# A nanobody against a poly(3-hydroxybutyrate) depolymerase

Our target is a poly(3-hydroxybutyrate) depolymerase from Gammaproteobacteria, or possibly just one domain of it.

Here is its sequence: MSRIQIHRAHAMDHEHALRVADELAREMTAHYDFEWHWEGERLKLRRTGLKGEVAVNPQDIGVDLELGMMLRPFKGRIEQEVVRQLEAILKRHS

And here is the nanobody we start from: QVQLQESGGGLVQAGGSLRLSCAASGNTSSILAMGWYRQAPGKEREFVAAINRHGHTAYADSVKGRFTISRDNAKNTVYLQMNSLKPEDTAVYYCASDVSPYWGQGTQVTVSS

Here is the predicted structure of the unmutated complex.
Amino acid sequence: MSRIQIHRAHAMDHEHALRVADELAREMTAHYDFEWHWEGERLKLRRTGLKGEVAVNPQDIGVDLELGMMLRPFKGRIEQEVVRQLEAILKRHS
Amino acid sequence: QVQLQESGGGLVQAGGSLRLSCAASGNTSSILAMGWYRQAPGKEREFVAAINRHGHTAYADSVKGRFTISRDNAKNTVYLQMNSLKPEDTAVYYCASDVSPYWGQGTQVTVSS
């Protein structure tokens, strides 16, 4: 119930999809002040009250966020913003 | 770390008002959201209200229209204005944040009928 799961298809090659994930992480950091690093083809996101990952797959990009107690009331707003950012980034790269 | 200090609790008659304050100190720049939980005797702690750094607010259904959360960014302080108080609002009110330690020590609110 405290999780946000988003998937969006892409037709990019692997290197391009990695740049999209990287760009998404930078946009999300502007709002949430988290640390991030790559673990293989997954970009891990961490901070107090929020953690998650961005998975770069051959045919889609997945975002999975787990919200702590103080961010749960804002789940809908956070989800809407992540969807907006991911869709905008993908459109710029397609 | 962040330290949270509540104030403003007390005894009030039903229909009355109180204003709670929670001042945050320490590494406050990391706080994304602050708010209030409450715990009545024999019950679990329940959500009351929250405000995020962008000014968005959220409320439990039981307090909507009666309680208002606000913040003073310059003072790193959030306020809970509680109007039209009912006996069922009687509880210890805890300030909460998303940065550890997550809770203040609590302030008692007692609403007499």

The site has an oily side, made of the target's M69, M70, L71, P73 and F74, with Y32 nearby. Around it lie charged residues, including D33, E35, R47 and R77. We number each chain sequentially, without antibody numbering, and every mutation is in the nanobody.

All the structures and binding effects we discuss are computed, and none is measured. Each design is compared with the best so far, which we call the working design.

## The three CDR loops

We begin with S30I in CDR1, plus N52G and T57L in CDR2. The backbone of S30 hydrogen-bonds to target R47, N52 rests against target F74, and T57 only grazes that ring. This variant's affinity is estimated to be lower than the working design's. I30 keeps the backbone bond and reaches target D33, and L57 stays peripheral, but G52 all but loses F74. Uncovering that ring may be the cost, though we cannot separate the three mutations.

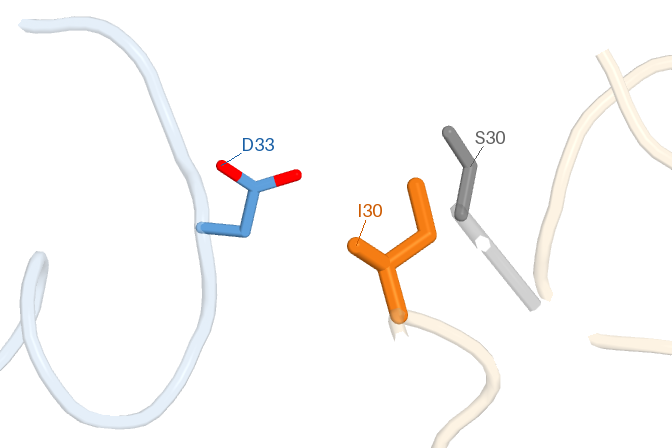
S30I beside target D33, with the old side chain in gray, the new one in orange and the target in blue. Dashes in these pictures mark polar contacts in a single prediction; a bond that most other predictions lack is treated as absent in the text.

Next comes V99A in CDR3, where the valine just brushes target R47 and T48. In terms of predicted binding, it is neither a gain nor a loss. Alanine brushes the same residues, so the larger side chain probably contributes little. We keep valine.

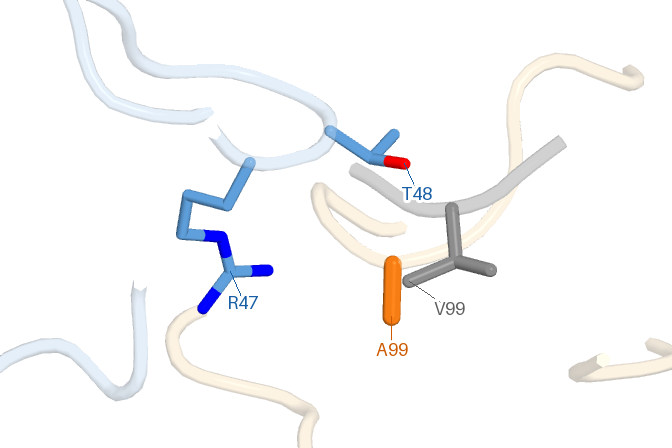
V99A with target R47 and T48.

Now we combine L32F, S97D and D98S. L32 lies against target Y32, R47 and L71, S97 skims target M69 and M70, and D98 forms a salt bridge with R47 while leaning on M70. Per the model, these mutations probably impair recognition of the target. F32 retains only L71, D97 makes little contact, and serine cannot replace the salt bridge. Nanobody R53 pairs with target D33, but that apparently fails to make up for the losses.

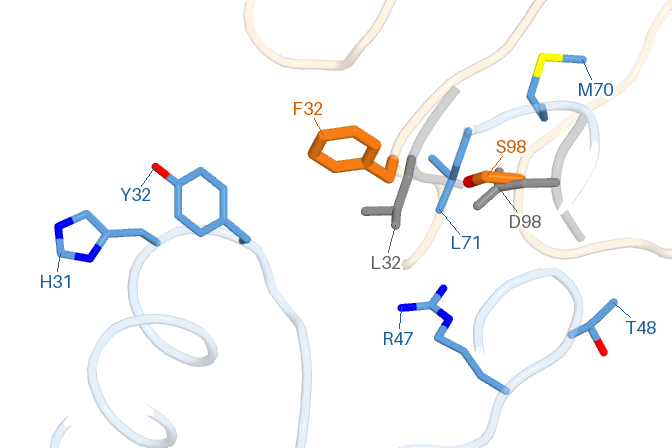
L32F and D98S among target H31, Y32, R47, T48, M70 and L71.

## Around the target's M70, P73 and F74

Take A58L, in CDR2, where alanine sits at the fringe of target P73 and F74. The predicted effect on affinity is severely detrimental. The model finds no convincing bound arrangement, so we have no new contacts to inspect. Perhaps there is too little room for leucine.

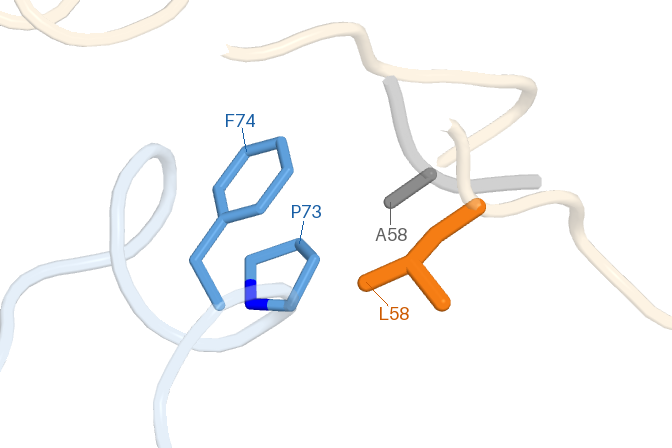
A58L beside target P73 and F74.

The next design pairs A33F with D98Y. Both original residues touch target M70, and D98 also holds the salt bridge to target R47. With these mutations, binding is expected to fall sharply relative to the working design. No reliable complex emerges. The two rings may crowd M70, and tyrosine also removes the charge that complements R47.

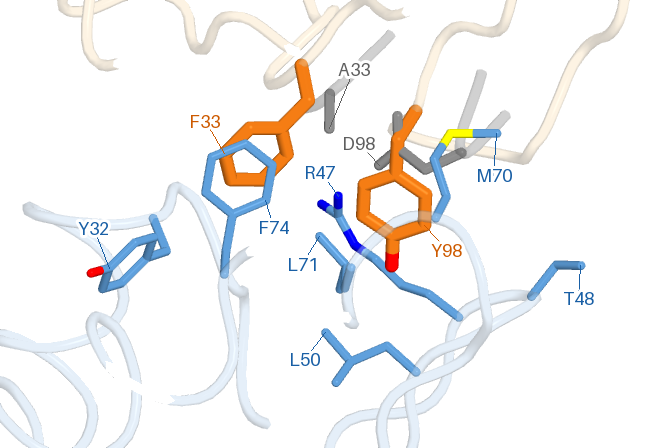
A33F and D98Y with target Y32, R47, T48, L50, M70, L71 and F74.

In CDR2 we try A50W and H56Y. A50 and H56 both lie against target F74, and H56 also touches and hydrogen-bonds to target R77. The variant's affinity is estimated to be far below the working design's. The model cannot place it with confidence. Going from a methyl group to tryptophan plausibly overfills the space by F74, although the tyrosine could contribute too.

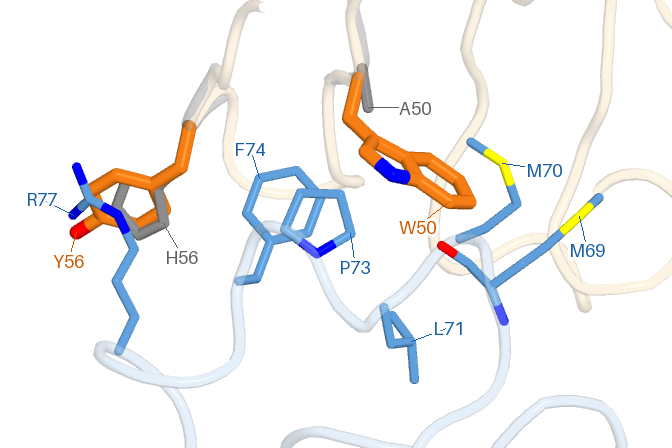
A50W and H56Y laid onto the earlier design's pose, with target M69, M70, L71, P73, F74 and R77.

Consider L32M, A33L and D98K together. They replace the leucine on target Y32, R47 and L71, the alanine on target M70, and the aspartate paired with R47. For predicted binding, this is a large step backward. Again the placement is uncertain. Lysine would bring positive charge toward an arginine, and leucine may be too big at position 33.

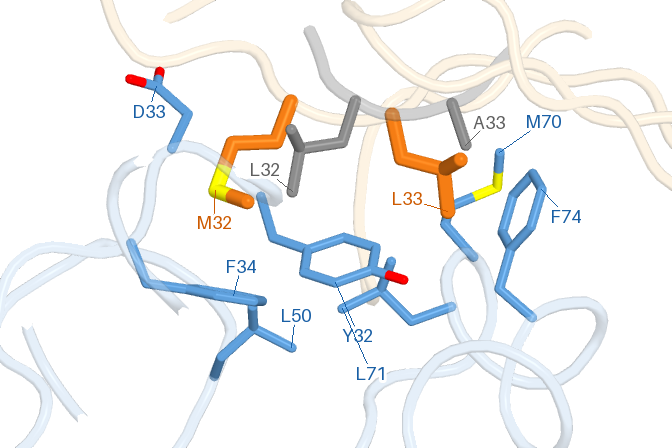
L32M and A33L near target Y32, D33, F34, L50, M70, L71 and F74.

Then comes I51V, in CDR2, where isoleucine hardly reaches target F74. Per the model, it probably leaves recognition intact. Valine is just as marginal, suggesting that the lost carbon does little at the interface. We stay with the starting sequence.

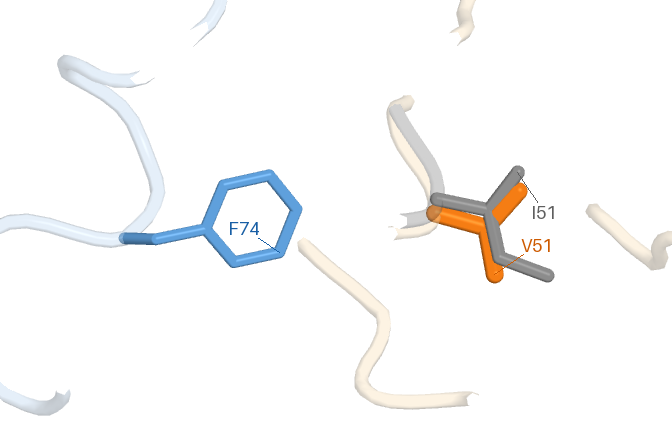
I51V with target F74.

## CDR1 and the target's Y32 and R47

Our next mutations are S30D, L32Q and H56Q. S30 makes its backbone bond to target R47, L32 nestles among target Y32, R47 and L71, and H56 touches target F74 and hydrogen-bonds to target R77. No appreciable effect on affinity is expected. D30 preserves the backbone bond, Q32 trades its packing for a hydrogen bond to the Y32 backbone, and Q56 keeps its packing without the hydrogen bond. Nanobody H54 also bonds to the backbone of target H31. Gains and losses may cancel, and we carry nothing forward.

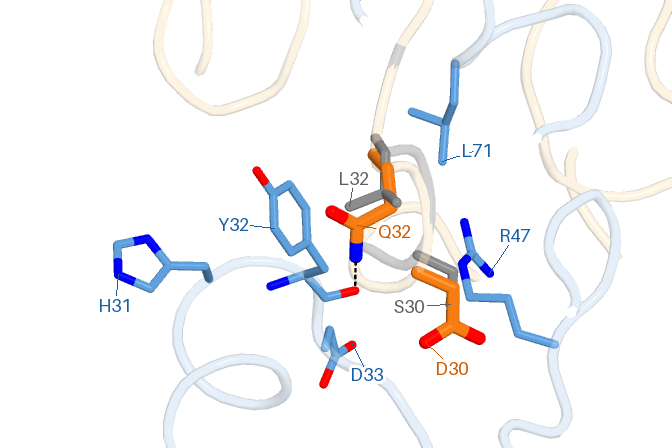
S30D and L32Q near target H31, Y32, D33, R47 and L71.

Now L32N replaces that same leucine, while S97T changes a serine at the edge of target M69 and M70. Binding is expected to stay level with the working design. N32 packs only on target R47, and T97 remains marginal. Meanwhile, nanobody R53 pairs with target D33, H54 bonds to the backbone of target H31, and A58 settles on target P73. These contacts may compensate for the smaller residue at 32. The working design is unchanged.

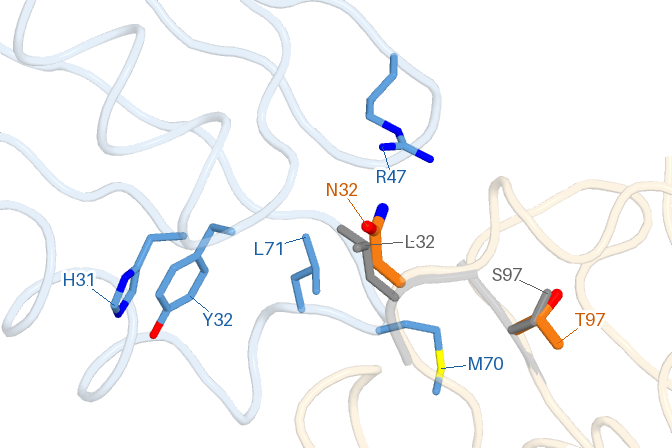
L32N and S97T with target H31, Y32, R47, M70 and L71.

## The nanobody's side of the F74 patch

We turn to N52L and S100G. N52 rests on target F74, while S100, in CDR3, scarcely meets target T48. This variant's affinity is estimated to be higher than the working design's. L52 also rests on F74, and G100 makes no lasting contact. Nanobody Y37, R53 and A58 gain contacts with target M69, D33 and P73, respectively. Leucine plausibly suits an aromatic face better than a polar amide does, though this pair alone cannot establish that. Both mutations enter the working design.

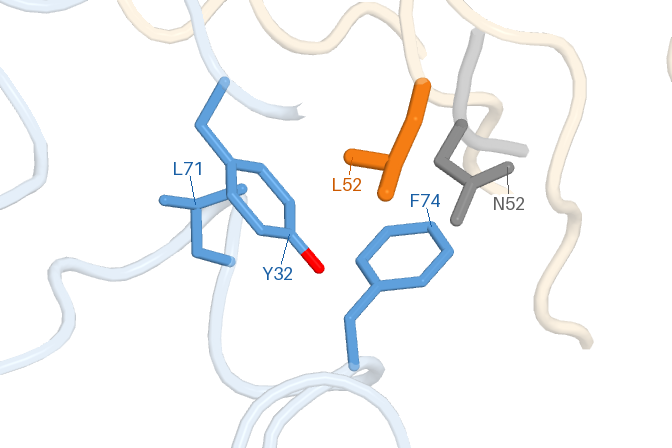
N52L with target Y32, L71 and F74.

On that background comes A33V, changing the alanine against target M70. In terms of predicted binding, it is an improvement. Valine keeps M70 and also reaches target F74, probably filling a small hydrophobic gap. Recall that leucine and phenylalanine here fared badly, albeit alongside other mutations, so the space may be limited. We keep V33.

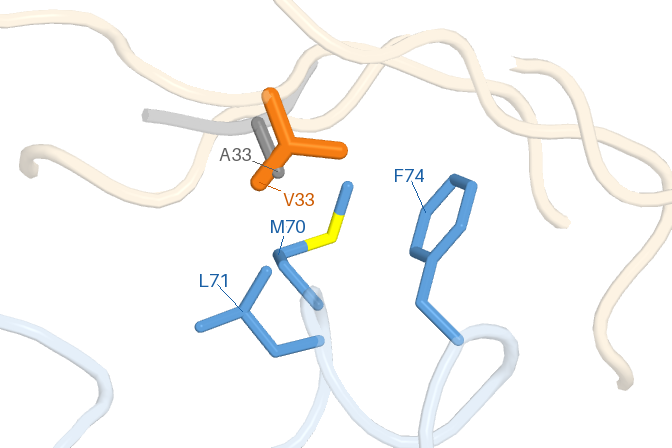
A33V with target M70, L71 and F74.

## The charged rim and the neighboring packing

We now try S30D alone, at the serine whose backbone bonds to target R47. Per the model, it probably weakens recognition. The backbone bond survives, but over in CDR2, H56 loses its hold on target R77. The local contacts do not explain this. The same mutation was part of a neutral combination earlier, so its effect may depend on the surrounding sequence.

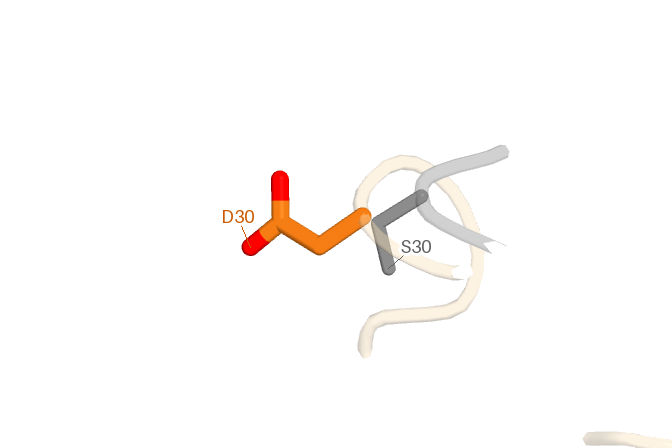
S30D, with no target residue close enough to be drawn.

The next design carries R53L, H56W and D98T. R53 pairs with target D33 while sitting near the like charge of target R47, H56 hydrogen-bonds to target R77, and D98 pairs with R47. The predicted effect on affinity is detrimental. W56 spreads across target Y32, F74, R77 and I78, and T98 still touches target M70, but L53 nearly loses D33. The salt bridges and the hydrogen bond are gone, and the extra packing apparently cannot repay them.

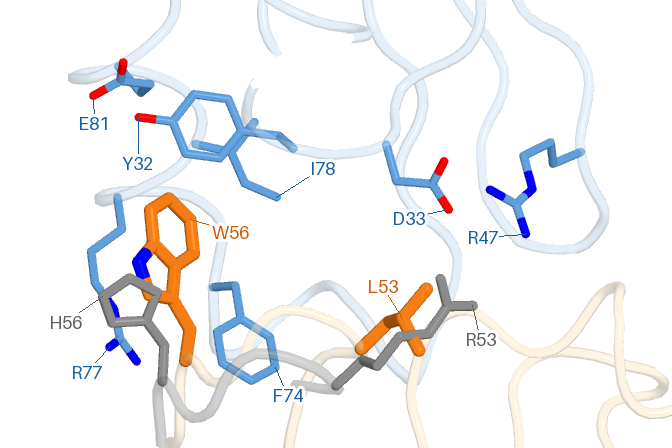
R53L and H56W with target Y32, D33, R47, F74, R77, I78 and E81.

With L52N, we swap the leucine on target F74 back to asparagine. Binding is expected to decrease greatly relative to the working design. Asparagine now barely reaches the ring, while nanobody L32 loses target L71 and R53 loses target D33. This mutation isolates position 52, and suggests that leucine both covers F74 and helps seat the neighboring residues.

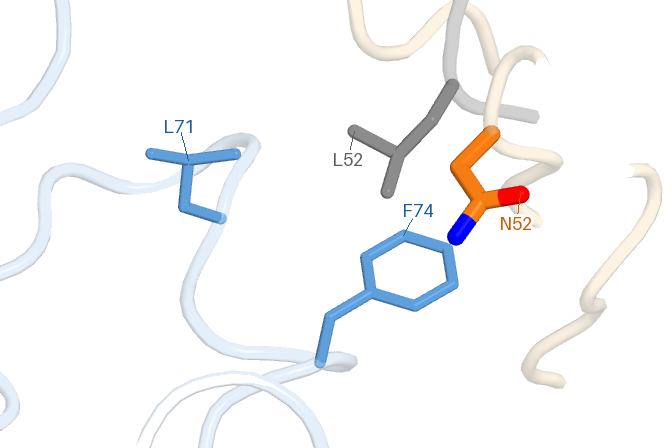
L52N beside target L71 and F74.

Now take S30R, L32I and V99D. S30 offers its backbone bond to target R47, L32 touches target Y32, R47 and L71, and V99 only grazes R47. The variant's affinity is estimated to exceed the working design's. R30 keeps the backbone bond, forms salt bridges with target D33 and E35, and hydrogen-bonds to the D33 backbone, while nanobody R53 gives up its own bridge to D33. I32 retains leucine's partners, and D99 stays peripheral. The arginine's match to the acidic pair is the likeliest explanation, despite the positive R47 nearby, but it is not tested alone. We adopt all three.

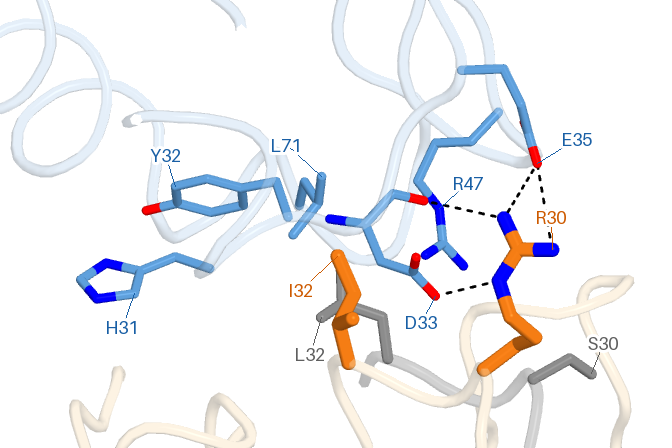
S30R and L32I among target H31, Y32, D33, E35, R47 and L71.

From there we make R30W, V33T and S97G. R30 engages target D33 and E35, V33 now lies on target M70 and L71, and S97 skims M70. For predicted binding, this is a major step backward. W30 finds no stable contact, and G97 remains marginal. T33 keeps M70 and hydrogen-bonds to target R47 but loses L71, and nanobody I32 slips off target Y32 and L71. Losing the charge pairs and hydrophobic packing together probably explains the drop.

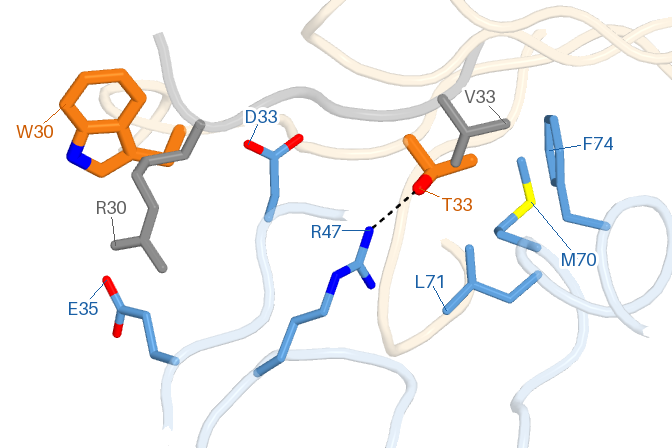
R30W and V33T with target D33, E35, R47, M70, L71 and F74.

## The interface as a whole

The best design overall carries S30R, L32I, A33V, N52L, V99D and S100G. Its predicted binding is far better than the starting nanobody's, and its interface is modelled with confidence.

Here is its sequence: QVQLQESGGGLVQAGGSLRLSCAASGNTSRIIVMGWYRQAPGKEREFVAAILRHGHTAYADSVKGRFTISRDNAKNTVYLQMNSLKPEDTAVYYCASDDGPYWGQGTQVTVSS

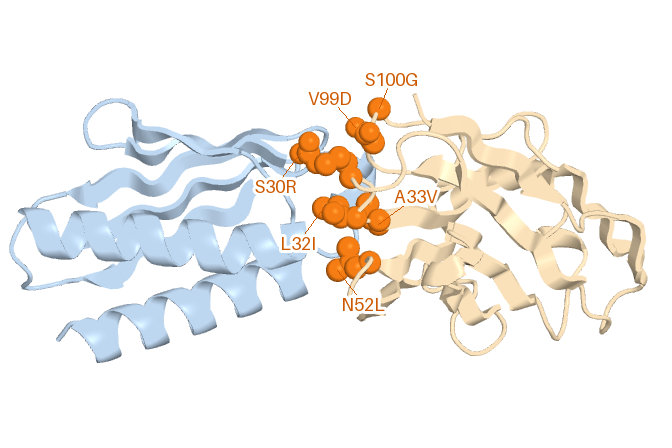
The final complex, with the target in pale blue, the nanobody in pale orange and the side chains that differ from the start as orange spheres.

So what does this target want? The predictions favor closely fitted hydrophobic side chains on its oily patch. The clearest cases are leucine at nanobody position 52, against target F74, and valine at 33, against target M70 and L71. Alanines at 50 and 58 fit beside F74, and framework residues Y37, F47 and W103 cover target M69 and P73. Isoleucine at 32 suits target Y32 and L71, though that position tolerates polar residues in some combinations.

At the rim, the predictions favor complementary polar groups: arginine at nanobody position 30 for target D33 and E35, aspartate at 98 for target R47, and histidine at 56 for target R77. Positions 51 and 99 appear more forgiving.

They argue against bulk at nanobody positions 33, 50 and 58, against asparagine or glycine at 52, and against giving up the charges at 30 or 98. Much of that evidence comes from combined mutations, but every design that replaces D98 is predicted to bind less well.